# Editing a minibinder against BlaI

The target is the transcriptional regulator BlaI.

Target sequence: MGQARPSELELQVLGVLWDRGPSPVREILEAMPDGKDRAYTTILSVLQVLEKKGLVRHTRLGQANVYHPKHKRGQVLGPMMKDLLRNAFGGSPARALQSLLDGADVRPGDLEEIRKVIAQAESDLKPEEGAV

Starting binder, 92 residues: QVYEEDDPLAQALLAFMASGGDPNVKVIVNGEEVTVKEVLKENDVEDAIGIIEWAFRNEPEYLKKQGIDVSEEFLEKVKRKLEEFKEELKKQ

Modelled complex:
Amino acid sequence: MGQARPSELELQVLGVLWDRGPSPVREILEAMPDGKDRAYTTILSVLQVLEKKGLVRHTRLGQANVYHPKHKRGQVLGPMMKDLLRNAFGGSPARALQSLLDGADVRPGDLEEIRKVIAQAESDLKPEEGAV
Amino acid sequence: QVYEEDDPLAQALLAFMASGGDPNVKVIVNGEEVTVKEVLKENDVEDAIGIIEWAFRNEPEYLKKQGIDVSEEFLEKVKRKLEEFKEELKKQ
């Protein structure tokens, strides 16, 4: 898993599969997040590369090949995020978050969702203190 | 045919559905007889559910040819059985 890092286009295809579930090439093409006009064979080639990297597989039902991820989003992205934190942010999640907020198009709703994520993480890390 | 990677998951899901949703039904994988649930342990059960849903929506005539009931009621039955199996795996 950690040795076969996906490219940017490969990550977009994986993201489609993680969000939509198992899909044939045409549905993946139509769901690509950047909206660029691409050939069917371009997406097929990306999927074939992802299969060789062990990140997706396909299941044939009738005449359709339905692609699905071999691993969950966190299993693929978690190690990548850990490497980035270690190598570029000195192991500091706060520095990585600041960089994300500086570089992203952040809206007030996004900040509220981030607060929810932080609150959940605090709950998961705290020892039991009774009914807190 | 050459592009048909013999995917144990596809064979297991077809047999599972054709059997009325029985995870103990047997299929042949790599020349050996295994149960559907053994195949499912090697795969993400949520993906299996998604593949079944996709097939009911997009390949119902193919499923009928395989002897599979394509009614919405049967779809919900097999999904429920897979959800139960997913919960069993979490207890291990």
């Amino acid at each position: 898993m950690g040795q076969a890092r996906p490219s940017e286009l490969e990550l977009q295809v994986l993201g489609v599969l993680w969000d939509r579930g198992p899909s044939p090439v045409r549905e993946i093409l139509e769901a690509m997040p950047d909206g660029k006009d691409r050939a069917y064979t371009t997406i097929l080639s990306v999927l074939q590369v992802l299969e060789k990297k062990g990140l997706v597989r396909h299941t044939r039902l009738g005449q359709a090949n339905v692609y699905h991820p071999k691993h969950k989003r966190g299993q693929v992205l978690g190690p990548m995020m850990k490497d980035l934190l270690r190598n570029a942010f000195g192991g500091s999640p706060a520095r990585a978050l600041q960089s994300l907020l500086d570089g992203a198009d952040v809206r007030p709703g996004d900040l509220e969702e981030i607060r929810k994520v932080i609150a959940q993480a605090e709950s998961d890390l705290k020892p039991e203190e009774g009914a807190v | 045919q050459v592009y048909e990677e013999d995917d144990p998951l596809a064979q297991a899901l077809l047999a599972f559905m054709a059997s009325g949703g029985d995870p103990n039904v047997k299929v042949i994988v790599n020349g050996e007889e295994v149960t559907v649930k053994e195949v499912l342990k090697e795969n993400d059960v949520e993906d299996a559910i998604g593949i079944i849903e996709w097939a009911f929506r997009n390949e119902p005539e193919y499923l009928k040819k395989q002897g599979i009931d394509v009614s919405e009621e049967f779809l919900e039955k097999v999904k429920r059985k897979l959800e139960e199996f997913k919960e069993e795996l979490k207890k291990q």

Every structure and binding outcome here is computed, and none was measured.

## Glutamine 11 to asparagine

Gln11, in the binder's first helix, has no assignable contacts because the starting design has no reliable pose. Against that first incumbent, the predicted outcome is a wash. The shorter amide leaves the mutant just as unplaced, and the edit is dropped.

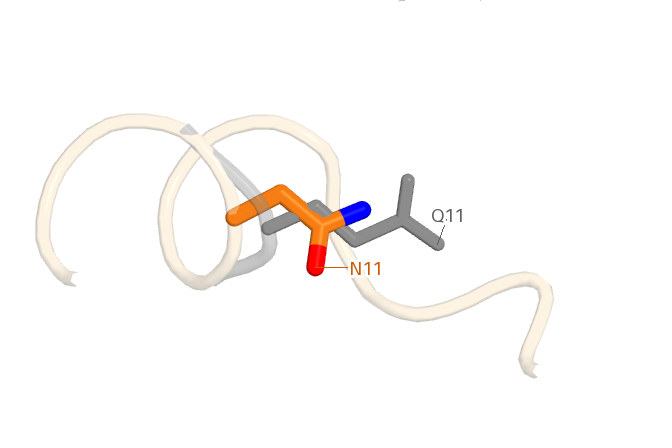
Glutamine 11 to asparagine, with no target residue near enough to draw; close-ups show old side chains gray, new ones orange and target residues blue. Here and below, any dashes link polar atoms that lie close in one sampled model; the discussion ignores those that don't recur across predictions.

## Aspartate 47 to asparagine

Asp47 sits in the third helix of the still unplaced binder. The edit is predicted to make it bind far better, and this mutant becomes the incumbent. A defined pose appears, with Asn47 lying against the target's His68 and hydrogen bonding to both that residue and the backbone of Pro69. An amide can donate a hydrogen bond to a backbone carbonyl, which a carboxylate cannot, and that probably helps fix the pose.

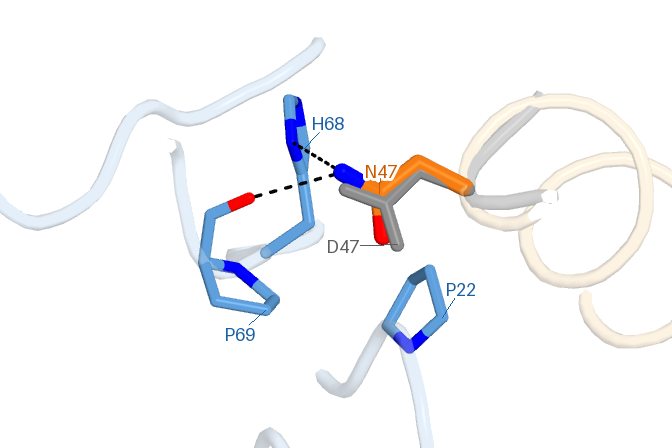
Aspartate 47 to asparagine, with target Pro22, His68 and Pro69.

## Glutamate 5 to tyrosine, proline 8 to glycine

The binder's loop residue Glu5 grazes target Arg60, while Pro8, in the first helix, brushes target Arg57. The mutant's predicted affinity roughly equals the incumbent's. Tyr5 rests on that Arg57 and Gly8 makes no lasting contact. These positions seem peripheral, though opposing effects could cancel. Neither edit is kept.

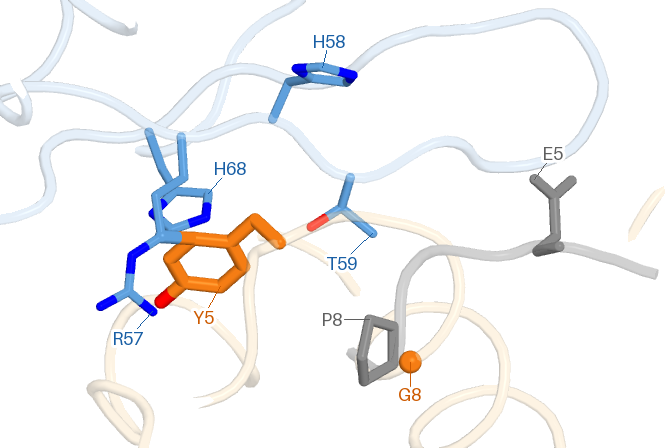
Glutamate 5 to tyrosine and proline 8 to glycine, the old binder laid onto the new pose, with target Arg57, His58, Thr59 and His68.

## Tryptophan 54 to phenylalanine, arginine 57 to leucine

Both lie in the binder's third helix. Trp54 covers target Pro24, Ala64 and Val66 and hydrogen bonds to Glu27; the binder's Arg57 has no regular partner. The pair is modelled as about binding-neutral and is not retained. Phe54 covers the same nonpolar patch without the hydrogen bond, and Leu57 stays unengaged. Binder Ile51 picks up target Thr59, and binder Glu59 reaches target Gly62 and Gln63. The indole's hydrogen bond looks dispensable, or else these contacts compensate.

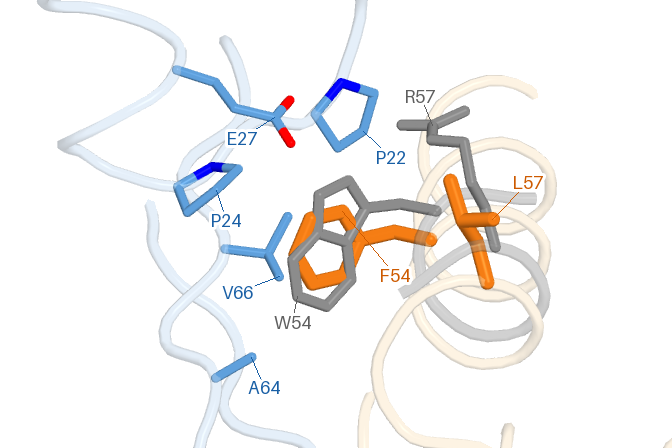
Tryptophan 54 to phenylalanine and arginine 57 to leucine, with target Pro22, Pro24, Glu27, Ala64 and Val66.

## Asparagine 47 to isoleucine, tyrosine 62 to threonine

Asn47 holds target His68 and Pro69, and Tyr62, in the binder's fourth helix, lies over target Leu61 and Gly62. The predicted verdict is destabilizing for binding, so the incumbent stands. Ile47 touches target Pro22, His68 and Pro69, but its side chain cannot hydrogen bond, and Thr62 reaches only Gly62. Binder Ile51 trades target His68 for Thr59, and binder Ala55 meets Leu61. Either the lost amide or the lost ring could be responsible.

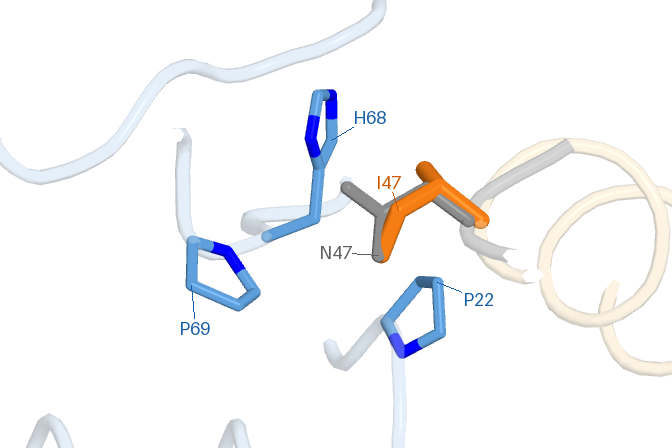
Asparagine 47 to isoleucine, with target Pro22, His68 and Pro69.

## Glutamate 5 to aspartate

The binder's Glu5 only skims target Arg60. Compared with the incumbent, the computed result of shortening it is a wash. Asp5 holds no persistent contact, suggesting that the brush with the arginine is worth little. Glutamate stays.

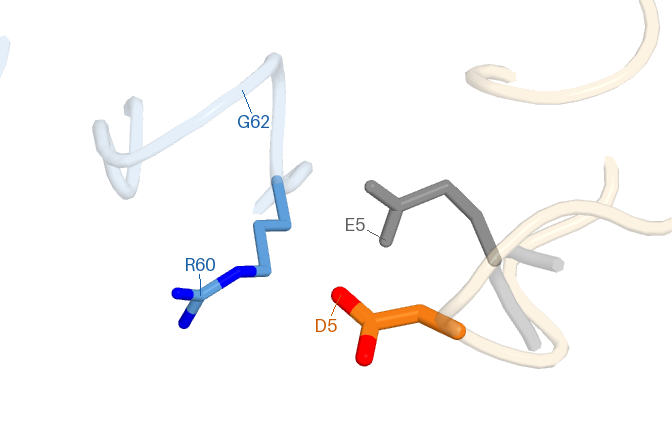
Glutamate 5 to aspartate, with target Arg60 and Gly62.

## Glutamate 42 to aspartate, asparagine 43 to tyrosine

Glu42, in the binder's second helix, has no stable partner, while Asn43, in the following loop, hydrogen bonds to target Arg57. Together the edits are predicted to improve binding, and both enter the incumbent. Tyr43 now lies against the arginine, the backbone of Asp42 hydrogen bonds to it, and binder Asn47 adds target Pro22. Aromatic rings suit an arginine's flat, charged end, so the target residue plausibly gains packing while still having a hydrogen bond. The credit belongs to the pair.

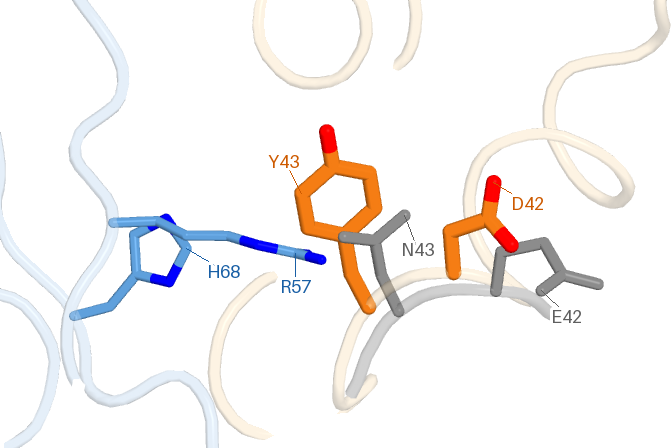
Glutamate 42 to aspartate and asparagine 43 to tyrosine, with target Arg57 and His68.

## Isoleucine 51 to valine

From the binder's third helix, Ile51 touches target Pro22, Leu61 and His68. With valine, modelled affinity is about level with the incumbent's. Val51 keeps the proline and leucine but falls short of the histidine, a contact apparently not essential here. Isoleucine remains.

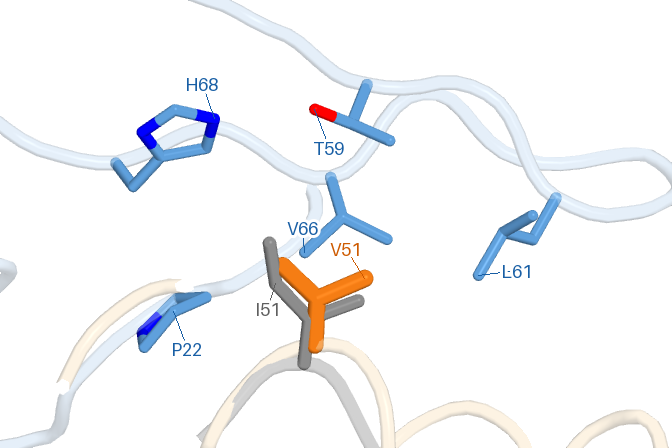
Isoleucine 51 to valine, with target Pro22, Thr59, Leu61, Val66 and His68.

## Glutamine 1 to asparagine, tyrosine 43 to tryptophan

The binder's terminal Gln1 has no lasting contact, and Tyr43 leans on target Arg57. This mutant is a predicted loss for binding and is set aside. Asn1 is equally unengaged. Trp43 spans target Arg57 and His68, but the salt bridge from binder Asp44 to target Lys72 disappears. The larger ring may displace its loop neighbour, although it is not tested alone.

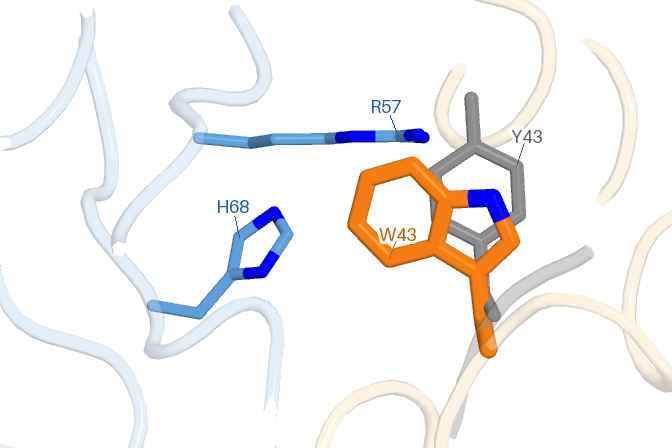
Tyrosine 43 to tryptophan, with target Arg57 and His68.

## Tyrosine 43 to tryptophan, asparagine 47 to phenylalanine

Tyr43 rests on target Arg57, while Asn47 contacts target Pro22 and His68 and bonds to the Pro69 backbone. The computed verdict is strongly destabilizing for binding, and both edits are discarded. Trp43 again spans Arg57 and His68. Phe47 loses Pro22, His68 and the hydrogen bond, lying instead along target Pro69 to Lys72. Binder Ala10 and Asp44 add packing on target Thr59 and Lys72, respectively. The ring probably cannot occupy the amide's niche, though the tryptophan may share the blame.

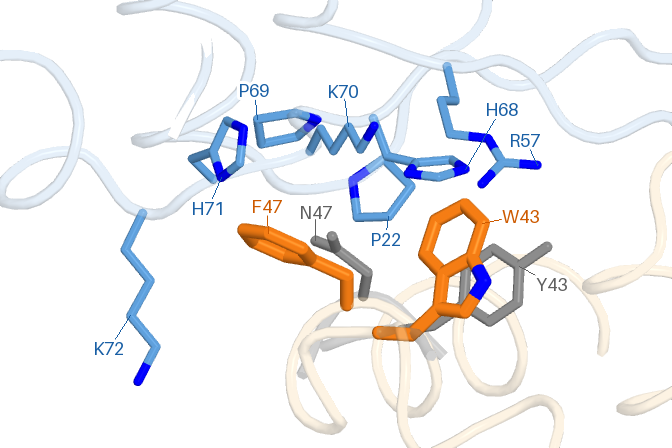
Tyrosine 43 to tryptophan and asparagine 47 to phenylalanine, with target Pro22, Arg57 and His68 through Lys72.

## Tryptophan 54 to histidine

The binder's Trp54 lies across target Pro24, Glu27, Ala64 and Val66, hydrogen bonding to the glutamate. With histidine, the predicted outcome is a wash, so tryptophan stays. His54 retains only Pro24 and Val66, while binder Ala55 gains target Leu61 and binder Glu59 gains target Gly62 and Gln63. As with phenylalanine, a smaller ring seems sufficient, perhaps helped by neighbours settling closer.

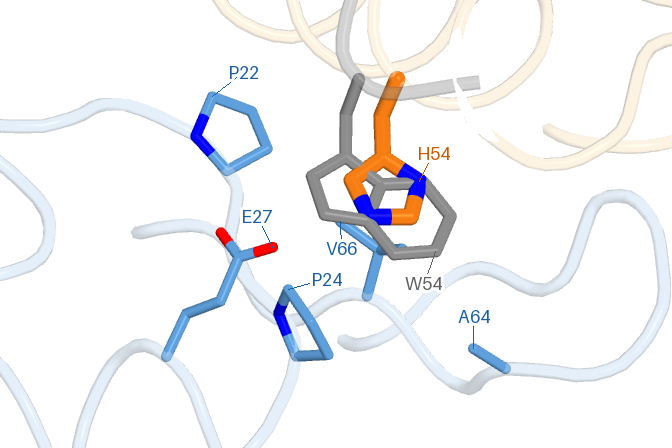
Tryptophan 54 to histidine, with target Pro22, Pro24, Glu27, Ala64 and Val66.

## Alanine 10 to glutamine, proline 23 to leucine

Ala10, in the binder's first helix, is in marginal contact with target Thr59, Arg60 and Leu61; the binder's loop residue Pro23 has no steady partner. The mutant is predicted to bind better and becomes the incumbent. Gln10 hydrogen bonds through its backbone to Thr59 and also bonds to the backbone of Arg60, while Leu23 remains unengaged. Binder Asp7 and Ile51 gain Thr59 and binder Leu9 gains target His68, though binder Leu14 loses Leu61. Glutamine's long polar arm plausibly ties the helix to this strand, but an indirect effect of Leu23 cannot be excluded.

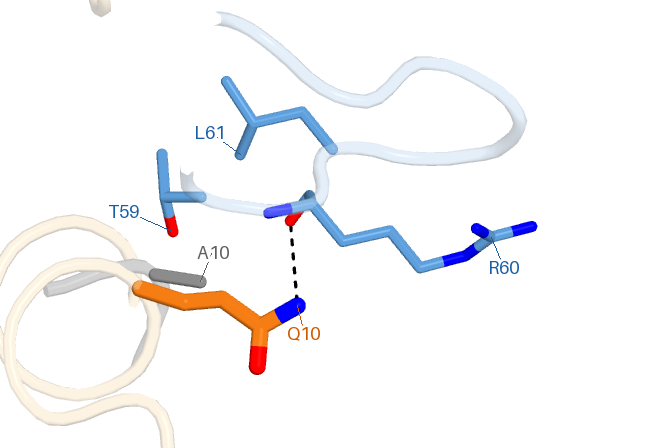
Alanine 10 to glutamine, with target Thr59, Arg60 and Leu61.

## Glutamine 10 to alanine, asparagine 47 to tyrosine

Gln10 bonds to target Thr59 and Arg60; Asn47 sits against target Pro22 and bonds to His68 and Pro69. The mutant's expected affinity trails the incumbent's, and it is dropped. Ala10 preserves the backbone bond to Thr59 but loses Arg60. Tyr47 touches all three of the asparagine's partners without hydrogen bonding, and binder Leu14 regains target Leu61. Packing seems a poor substitute for the polar contacts, though the two edits cannot be separated.

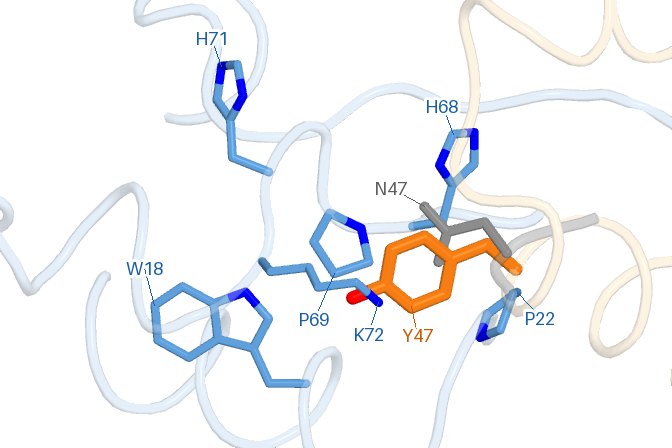
Asparagine 47 to tyrosine, with target Trp18, Pro22, His68, Pro69, His71 and Lys72.

## Glutamate 46 to aspartate, glutamate 59 to leucine

Glu46, in the binder's third helix, has no regular contact, and its loop residue Glu59 skims target Leu61 through Ala64. The pair is a predicted gain for binding and is carried forward. Asp46 forms a salt bridge with target Lys72, and Leu59 settles on target Leu61, which regains binder Leu14 but loses binder Ile51. The shorter acid may aim its charge better, and leucine is a natural partner for leucine; either could supply the gain.

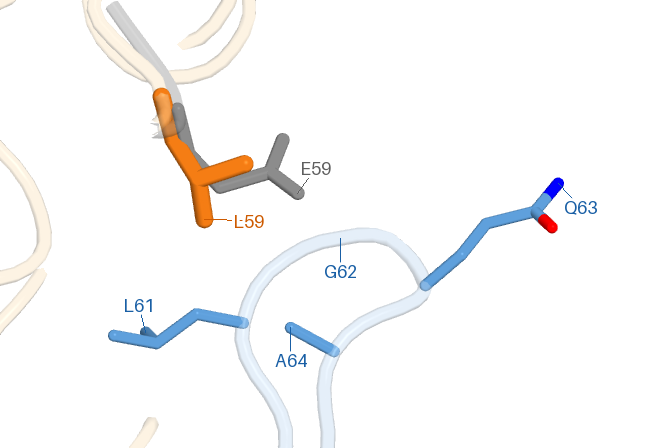
Glutamate 59 to leucine, with target Leu61, Gly62, Gln63 and Ala64.

## Glutamate 4 to tryptophan, leucine 59 to tryptophan

Both are binder loop residues: Glu4 has no lasting partner, and Leu59 rests on target Leu61. The predicted verdict is severely destabilizing for binding, and the incumbent stands. The mutant has no trustworthy pose, so there are no contacts to explain the loss. Crowding at position 59 is conceivable, but Trp4 could also be responsible.

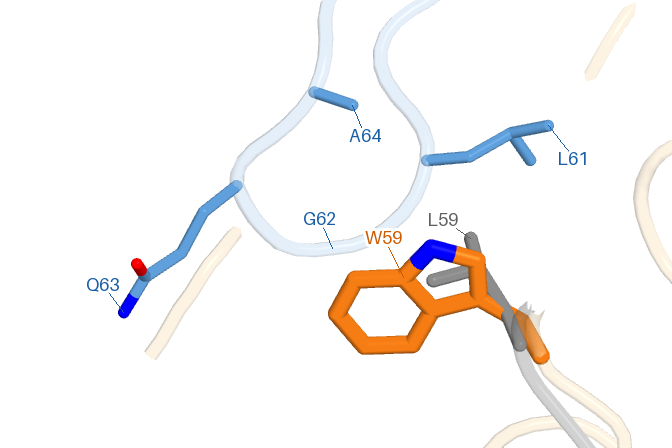
Leucine 59 to tryptophan, with target Leu61, Gly62, Gln63 and Ala64.

## Glutamine 10 to alanine, phenylalanine 85 to leucine

Gln10 bonds to target Thr59 and Arg60 and also lies against the arginine. Phe85, in the binder's fifth helix, makes no steady target contact. The computed outcome against the incumbent is a large loss, and neither edit survives. Ala10 merely grazes the strand, and Leu85 stays off the interface. Binder Leu9 and Tyr43 lose target His68, and binder Ile51 loses Thr59. Removing glutamine may loosen the interface, but the earlier mutant with this reversion suffers less, so Leu85 might also disturb the binder's fold.

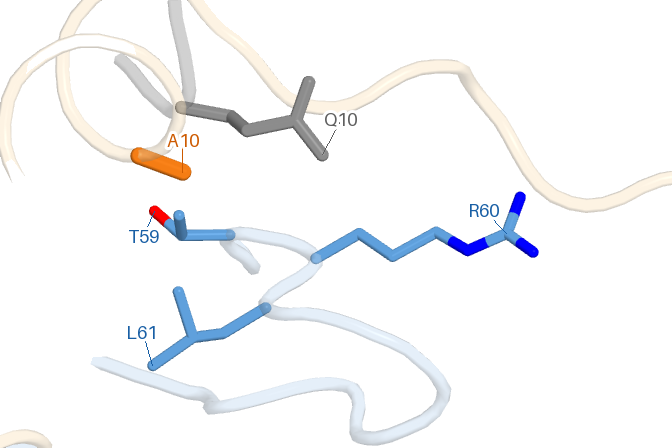
Glutamine 10 to alanine, with target Thr59, Arg60 and Leu61.

## Asparagine 47 to aspartate, leucine 59 to glutamate

These edits restore the binder's starting residues where Asn47 bonds to target His68 and Pro69, and Leu59 meets target Leu61. The mutant is predicted to bind worse and is not kept. Asp47 touches target Pro22 and His68 without either hydrogen bond, and Glu59 only brushes Leu61 through Ala64. Binder Ile51 regains Leu61, but binder Asp46 loses its salt bridge to target Lys72. Both reversions plausibly cost something, though a pose survives, presumably supported by the other accumulated edits.

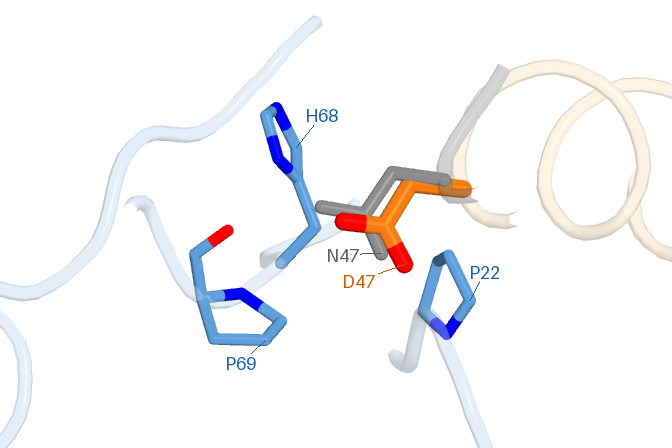
Asparagine 47 to aspartate, with target Pro22, His68 and Pro69.

## The resulting design

The best design is the incumbent carrying Gln10, Leu23, Asp42, Tyr43, Asp46, Asn47 and Leu59. It has a confidently modelled interface and is predicted to bind far better than the start.

Final sequence: QVYEEDDPLQQALLAFMASGGDLNVKVIVNGEEVTVKEVLKDYDVDNAIGIIEWAFRNLPEYLKKQGIDVSEEFLEKVKRKLEEFKEELKKQ

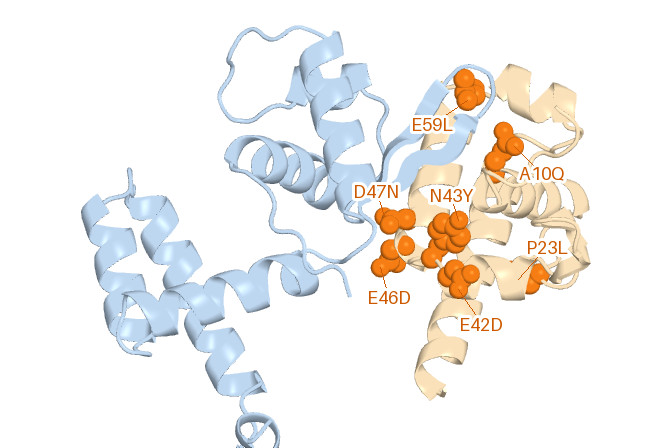
The final complex, target pale blue and binder pale orange, with side chains that differ from the start as orange spheres.

## What BlaI wants from a binder

The predictions most clearly favor asparagine at binder position 47, a small neutral amide that hydrogen bonds to target His68 and the Pro69 backbone. It is the only edit to improve predicted binding alone. Every mutant that replaces it, with isoleucine, phenylalanine, tyrosine or aspartate, fares worse, although each carries another edit.

Around that anchor, the models favor polar partners for target Thr59 and Arg60, supplied by binder Gln10 and Asp7. They place a tyrosine at binder position 43 against target Arg57, and aspartates at 44 and 46 against target Lys72. Target Leu61 takes nonpolar company from binder Leu14, Leu59 and Tyr62, while binder Leu9 and Ile51 flank target Thr59 and His68. There is some latitude: position 51 accepts valine, and position 54 accepts smaller rings over target Pro24 and Val66.

The predictions discourage tryptophan at binder position 43, the tryptophan pair at 4 and 59, and a return to alanine at 10, all judged from paired edits. Above all, they disfavor trading the amide at 47 for a bulkier side chain that touches the target without hydrogen bonding to it.